The target was ribosomal RNA large subunit methyltransferase H from Actinomycetota.

Target sequence: MSKKSRPLCDHYVSLLRPYANIDIREIDGAPPSEGVEQAVIREGAAILRRIRPGALVVALDRTGREFHSVEFSLFLAEQKLHGVSDFQFILGGAFGLDARVLAAANLVWSLSLLTFPHQLARVIVLEQLYRAIRIERGEPYHY

Starting minibinder: MTDEERAAWQARAVAILVNALDNPENYTIEQLENLKRAAQAALGVSDGDEEPPDPPPNSEVEEYLRAGLGR

A model of the two together, with the target as the first chain:
Amino acid sequence: MSKKSRPLCDHYVSLLRPYANIDIREIDGAPPSEGVEQAVIREGAAILRRIRPGALVVALDRTGREFHSVEFSLFLAEQKLHGVSDFQFILGGAFGLDARVLAAANLVWSLSLLTFPHQLARVIVLEQLYRAIRIERGEPYHY
Amino acid sequence: MTDEERAAWQARAVAILVNALDNPENYTIEQLENLKRAAQAALGVSDGDEEPPDPPPNSEVEEYLRAGLGR
Repeated sequence: MSKKSRPLCDHYVSLLRPYANIDIREIDGAPPSEGVEQAVIREGAAILRRIRPGALVVALDRTGREFHSVEFSLFLAEQKLHGVSDFQFILGGAFGLDARVLAAANLVWSLSLLTFPHQLARVIVLEQLYRAIRIERGEPYHY
Repeated sequence: MTDEERAAWQARAVAILVNALDNPENYTIEQLENLKRAAQAALGVSDGDEEPPDPPPNSEVEEYLRAGLGR
């Protein structure tokens, strides 16, 4: 994790702690000489091995469904009502996710039409989780 | 500036971006890009920090096609 974005990520993880256990895992990138297609395939295989049985798998990709923050909160609440207690969010690097990962996902989620560096995307995912919990509980959002 | 103060300032920048993305009809794409850049600046993250001058796919495809034509 980059030192530049770590304090904000830690901030949201701390805010989320009363409500959820958050575990952030990073997959090592492919060697520069390997080429983009093979890097995506290798990263995809590593991700597929780490998908947990019974988890609701959310893959982040620009082709996915967009949510307003209230819609996202309602989606999470509905899944919890149906017995889902384990969510796995998968972020790809600059070249996106392997099609096999997208096919394995229960939801493909688009954060926006904008392209984000993965460090910013991670922060946004954490912020959206926190915001969704505040909305669900009818509580003021705190920065 | 303490780490806590920095995180709070960074969180405000990200929240402003997210609020705009929740109401995209109120912004032009350029305004949304400006808010993205502001959040990246607050985090100390830029497109260049994570991306080599790539993208390798375009380079690889172009090179492969030229080699095929030369044979």

All structures and outcomes below were computed rather than measured, so they remain unverified predictions.

## Trial 1: Leu17Phe/Asp22Gln/Leu32Trp

Provided Leu17Phe/Asp22Gln/Leu32Trp was present, the binder's hold was predicted to loosen. In the first helix, Leu17 had grazed target Phe116, Leu120 and Ile124, and Asp22 had hydrogen-bonded to target Ser69. In the second, Leu32 had rested against target Leu114. The variant could not be placed reliably. Crowding or lost hydrogen bonds might have been responsible, but no edit could be singled out.

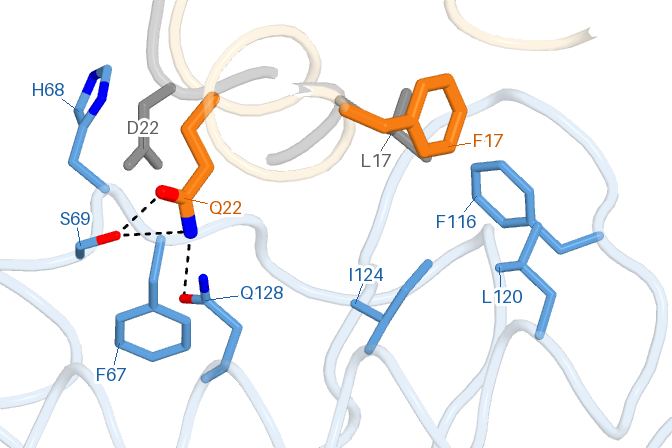
Asp22Gln and Leu17Phe near target Ser69, Phe116 and Ile124, with old side chains gray, new ones orange and target residues blue. Each close-up shows one of several predicted models, with close polar atoms joined by dashes; some don't hold up in repeat predictions, and the text doesn't count them.

## Trial 2: Pro53Tyr/Pro55Ile

The Pro53Tyr/Pro55Ile variant looked, in the model, like a better binder than the starting design and became the running best. Neither strand position touched the target consistently before or after, so contacts did not explain the gain. Replacing prolines frees backbone NH groups, which may have suited a strand.

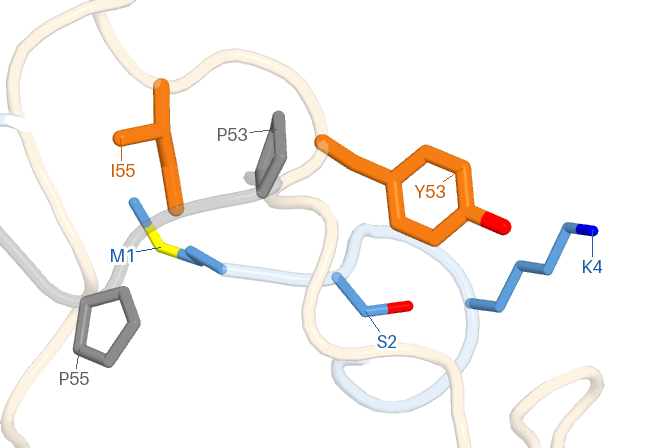
Pro53Tyr and Pro55Ile with target Met1, Ser2 and Lys4, the old binder overlaid on the new pose.

## Trial 3: Glu33Pro

With Glu33Pro, the modelled complex seemed far more loosely bound. Glu33 had lain against target Leu114, and the variant had no dependable placement. Proline cannot donate a helical hydrogen bond, so it probably distorted the second helix.

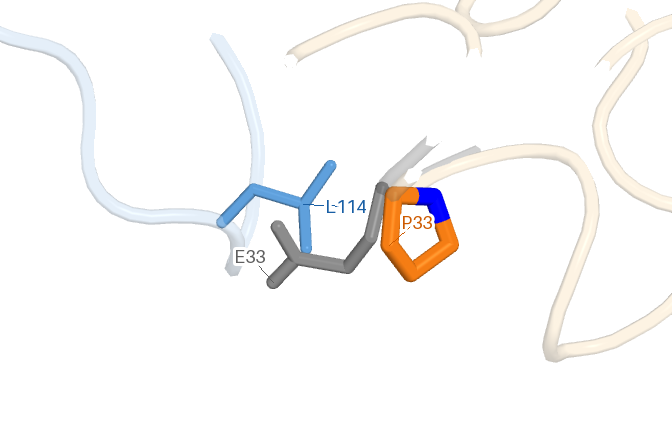
Glu33Pro beside target Leu114.

## Trial 4: Ala11Leu/Ser59Ala

Swapping in Ala11Leu/Ser59Ala was predicted to leave a much weaker binder. Ala11, in the first helix, had brushed target Leu8, His11 and Tyr12, while the strand's Ser59 had skimmed target Asp28 to Ala30. No credible binding arrangement emerged. Leucine may have been too large, although the edits were not separated.

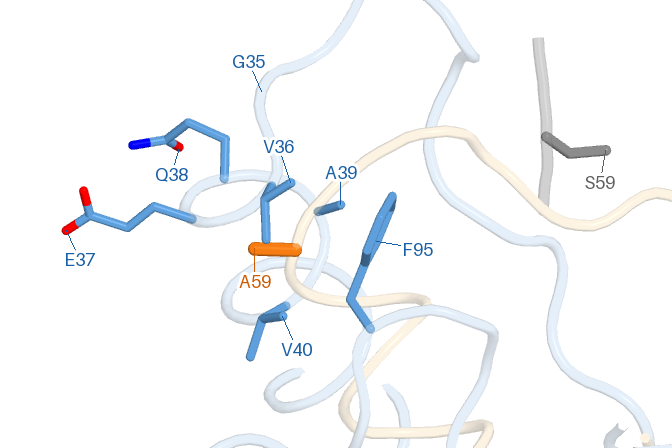
Ser59Ala near target Gly35 to Val40 and Phe95, the variant overlaid on the earlier pose.

## Trial 5: Val18Leu

Had the binder taken on Val18Leu, the expected result was a loss of binding. Val18, in the first helix, had fitted against target Glu127 and Arg131, whereas the variant's position was uncertain. Leucine generally suits helices, so its longer reach was the likelier problem.

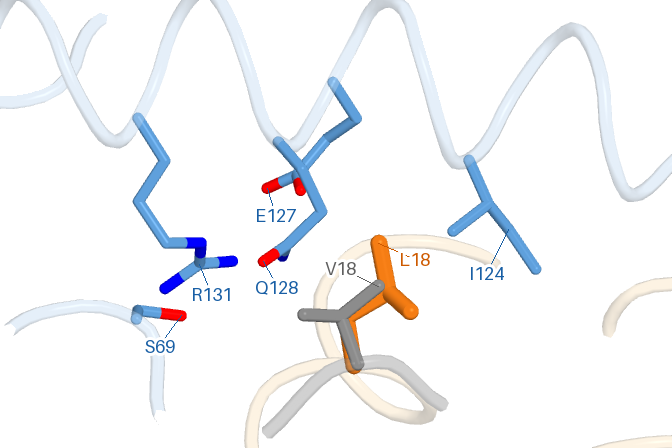
Val18Leu near target Ile124, Glu127 and Arg131.

## Trial 6: Ala7Phe

Provided Ala7Phe was present, the computed hold loosened. Ala7 had touched target His11, and the ring also reached target Pro7 and Leu8. The binder shifted, however: its Val14 traded target Glu127 for Leu8, and its Val18 traded target Arg131 for Ile124. The added bulk apparently displaced the first helix.

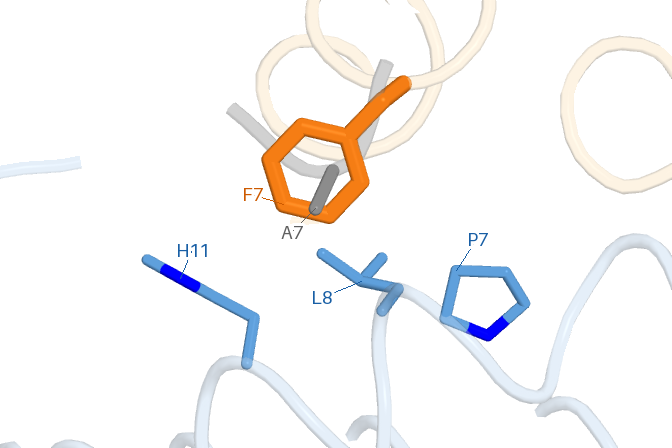
Ala7Phe beside target Pro7, Leu8 and His11.

## Trial 7: Arg12Gln/Pro52Gly/Pro57Arg

The Arg12Gln/Pro52Gly/Pro57Arg variant looked like a better binder in the prediction and became the running best. None of the old residues had made lasting target contact. Now Gln12, in the first helix, met target Tyr143, the loop's Gly52 grazed target Phe95, and the strand's Arg57 remained unengaged. Either the new packing or a less constrained backbone could have helped.

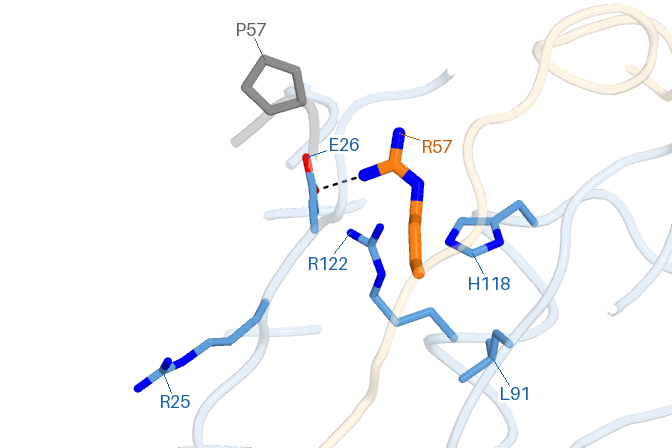
Pro57Arg with target Arg25, Glu26 and Arg122, the old binder overlaid on the new pose.

## Trial 8: Lys36Thr/Gly44Leu

With Lys36Thr/Gly44Leu, the predicted complex seemed much more loosely bound. Lys36, in the second helix, had lain along target Leu114 and Phe116 and hydrogen-bonded to the backbone of target Thr115. The backbone of Gly44 had bonded to target Lys4. The variant found no trustworthy pose, perhaps because threonine lacked reach or leucine strained the loop.

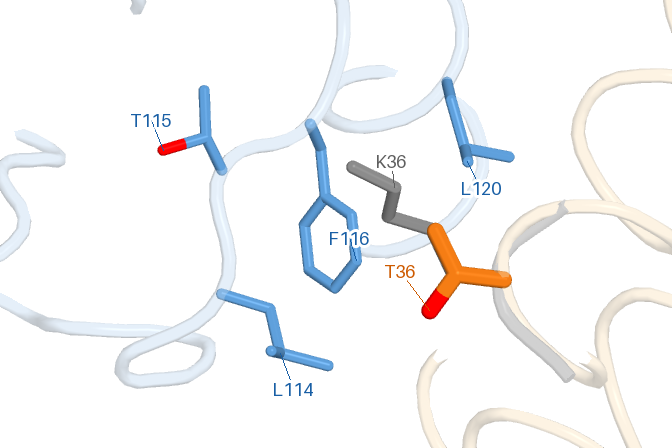
Lys36Thr near target Leu114, Thr115 and Phe116.

## Trial 9: Ala11Ile/Leu69Ser

Swapping in Ala11Ile/Leu69Ser left a weaker binder, as modelled. Ala11 had touched target Tyr143, but Ile11 leaned on target Leu8 and His11. The binder moved, and its Val14 lost target Glu127. Binder position 69 made no steady contact either way. Together with trial 4, this suggested little room at position 11, though neither trial isolated it.

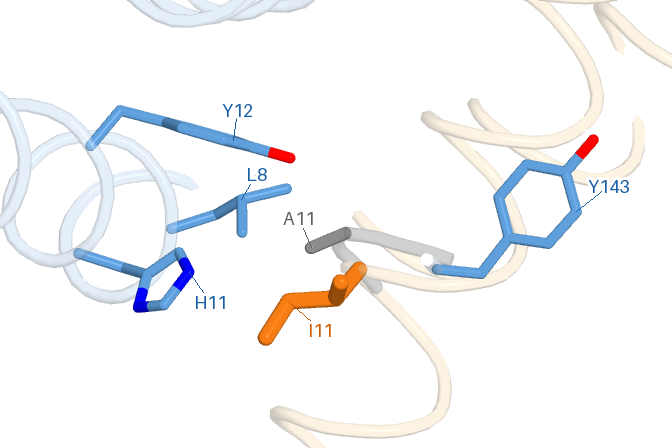
Ala11Ile among target Leu8, His11, Tyr12 and Tyr143.

## Trial 10: Gln12Ala/Arg57Tyr/Ser59Lys

Had the binder taken on Gln12Ala/Arg57Tyr/Ser59Lys, essentially no change in binding was expected, so the running best stood. Ala12 touched target Tyr143 just as Gln12 had, suggesting that the amide was dispensable. At previously unengaged strand positions, Tyr57 met target Pro31 and Pro32, and Lys59 met the latter, with no net benefit.

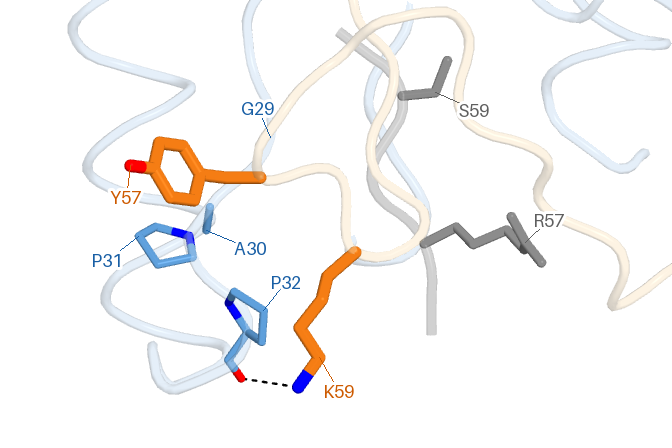
Arg57Tyr and Ser59Lys near target Pro31 and Pro32, the old binder overlaid on the new pose.

## Trial 11: Asp54Ser/Ile55Val/Val61Thr

Provided Asp54Ser/Ile55Val/Val61Thr was present, the hold was predicted to slacken. None of these strand and loop positions had steadily touched the target. Afterwards the pose shifted, and Thr61 alone brushed target Glu26 and Gly29. The contacts left the loss unexplained.

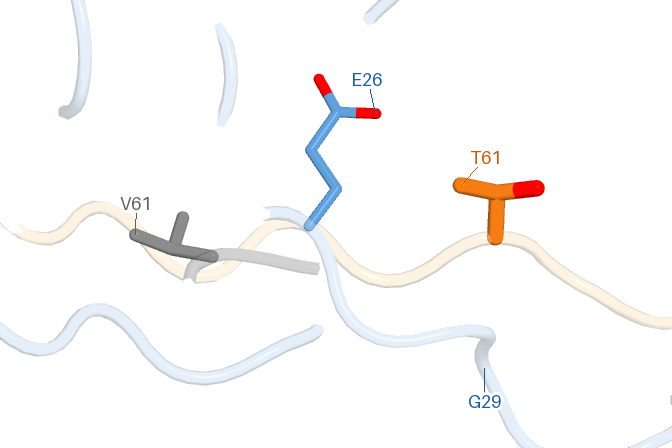
Val61Thr near target Glu26 and Gly29, the old binder overlaid on the new pose.

## Trial 12: Glu60Thr/Val61Leu

The Glu60Thr/Val61Leu variant looked neither better nor worse in the model and was not kept. Both positions had lacked stable contacts. Thr60 now formed a backbone hydrogen bond with target Gly29 and touched target Gly93, while Leu61 skimmed nearby residues. These additions were perhaps too superficial to matter.

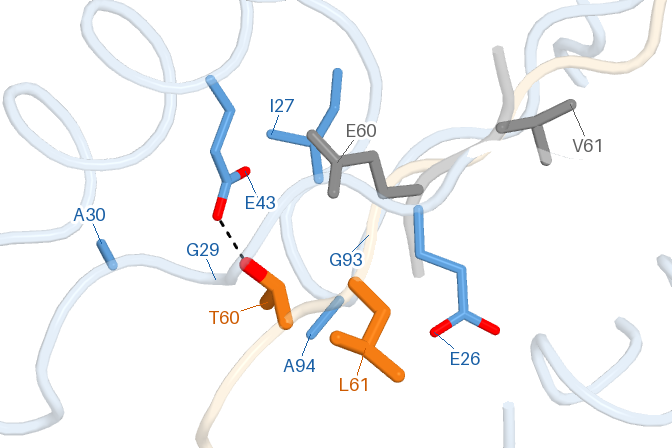
Glu60Thr and Val61Leu near target Glu26, Gly29 and Gly93, the old binder overlaid on the new pose.

## Trial 13: Pro56Ile

With Pro56Ile, the computed complex seemed far more tightly bound, and this became the running best. Pro56 had made no lasting contact. Ile56 nestled against target Ile24, Val125 and Leu126 and paired its backbone with target Phe89. The pose changed, adding backbone hydrogen bonds from binder Gly52 to target Gly93 and from binder Tyr53 to target Ile27.

Isoleucine offered a backbone NH, a preference for strands and a hydrophobic side chain. Together these probably let the binder's strand join the target's sheet.

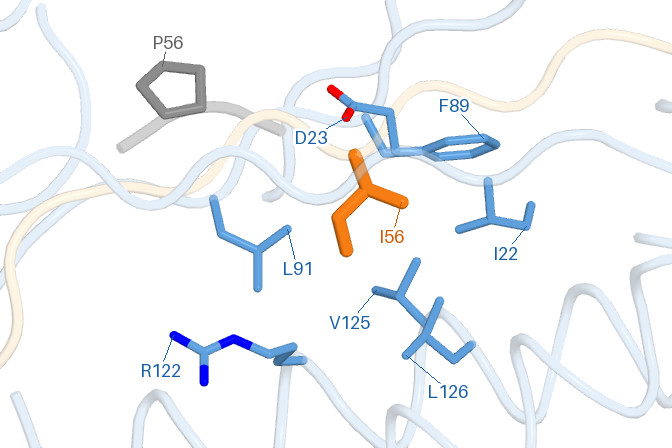
Pro56Ile near target Phe89, Val125 and Leu126, the old binder overlaid on the new pose.

## Trial 14: Glu60Pro

Swapping in Glu60Pro was predicted to give a stronger binder, which became the running best. At the strand's end, Glu60 had touched target Ser85 and paired with its backbone. Pro60 gave up that bond but packed against target Lys80, Ser85 and Phe87. Binder Asn58 also gained target Phe87, and binder Tyr64 hydrogen-bonded to target Glu136. Here proline's rigidity may have steered the following segment onto the target.

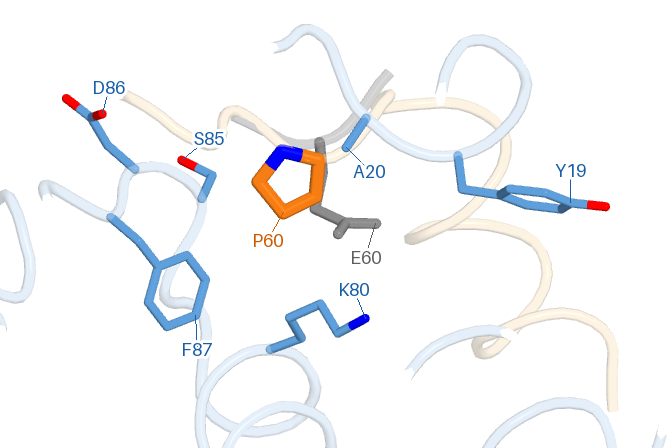
Glu60Pro near target Lys80, Ser85 and Phe87.

## Trial 15: Ile55Asp/Pro60Met

Had the binder taken on Ile55Asp/Pro60Met, the expected result was a large loss of binding. Ile55 had packed against target Arg50 and Gln88. Asp55 kept the backbone pairing with target Arg25 and hydrogen-bonded to target Gln88, but left Arg50 and placed a charge against the target's hydrophobic Ile90. Met60 restored the backbone bond to target Ser85 but lost target Phe87.

Binder Ile56 also lost target Val125, and binder Arg57 lost its salt bridge to target Asp86. Either edit could have unsettled the strand.

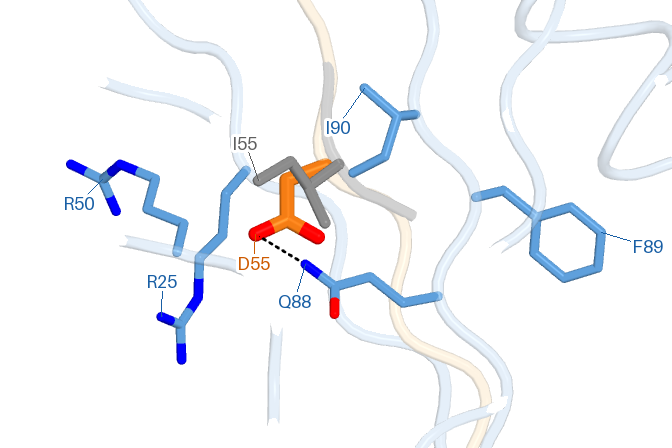
Ile55Asp near target Arg25, Arg50, Gln88 and Ile90.

## Trial 16: Leu69Trp

Provided Leu69Trp was present, the modelled hold loosened. Near the binder's C-terminus, Leu69 had by now settled among target Ala77, Lys80, Leu81 and Glu136. Trp69 rested on target Arg137 instead, suggesting that the ring did not fit leucine's site. Binder Tyr53 also lost its hydrogen bond to target Arg50.

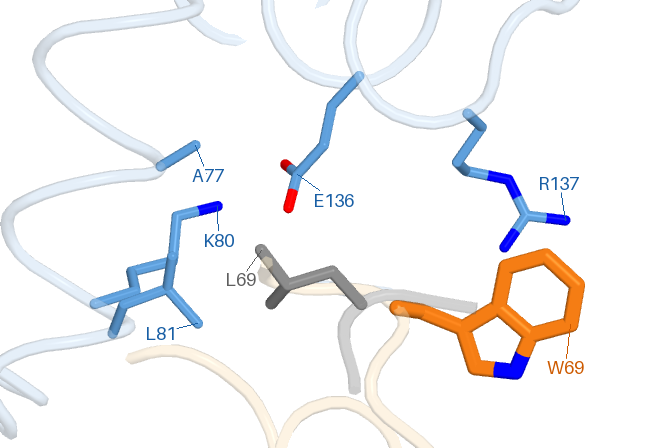
Leu69Trp near target Ala77, Leu81 and Arg137.

## What the predictions favored

The overall best came from trial 14. It carried Arg12Gln/Pro52Gly/Pro53Tyr/Pro55Ile/Pro56Ile/Pro57Arg/Glu60Pro and was predicted to bind far better than the start, with a confidently modelled interface.

Final sequence: MTDEERAAWQAQAVAILVNALDNPENYTIEQLENLKRAAQAALGVSDGDEEGYDIIRNSPVEEYLRAGLGR

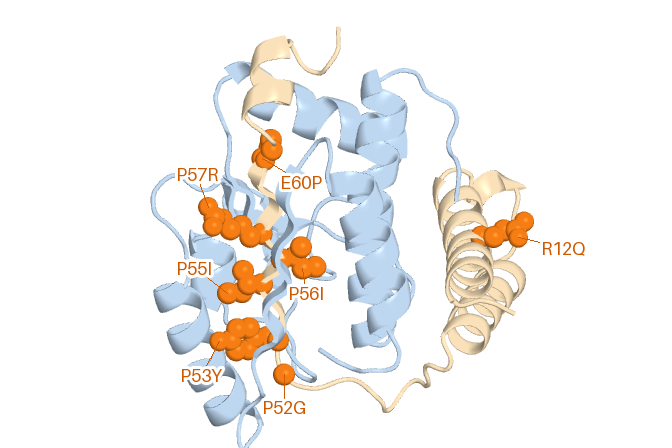
The final complex, with the target pale blue, the binder pale orange and changed side chains as orange spheres.

Along the binder's helices, the predictions favored the original residues: small alanines at 7 and probably 11, and valine at 18 against target Glu127 and Arg131. Asp22 and Lys36 supplied hydrogen bonds to target Ser69 and Thr115, though neither was tested alone.

The clearest gain came from a strand paired with the target's sheet. The predictions favored a proline-free stretch from 52 to 57, anchored by hydrophobic Ile56 against target Ile24, Val125 and Leu126. Tyr53 and Ile55 added packing, while Asp54 and Arg57 formed salt bridges with target Arg122 and Asp86. A rigid proline suited position 60, and leucine suited 69.

The predictions disfavored extra bulk on the first helix's contact face, proline within the second helix or in mid-strand, tryptophan at 69 and, less certainly, a negative charge at 55.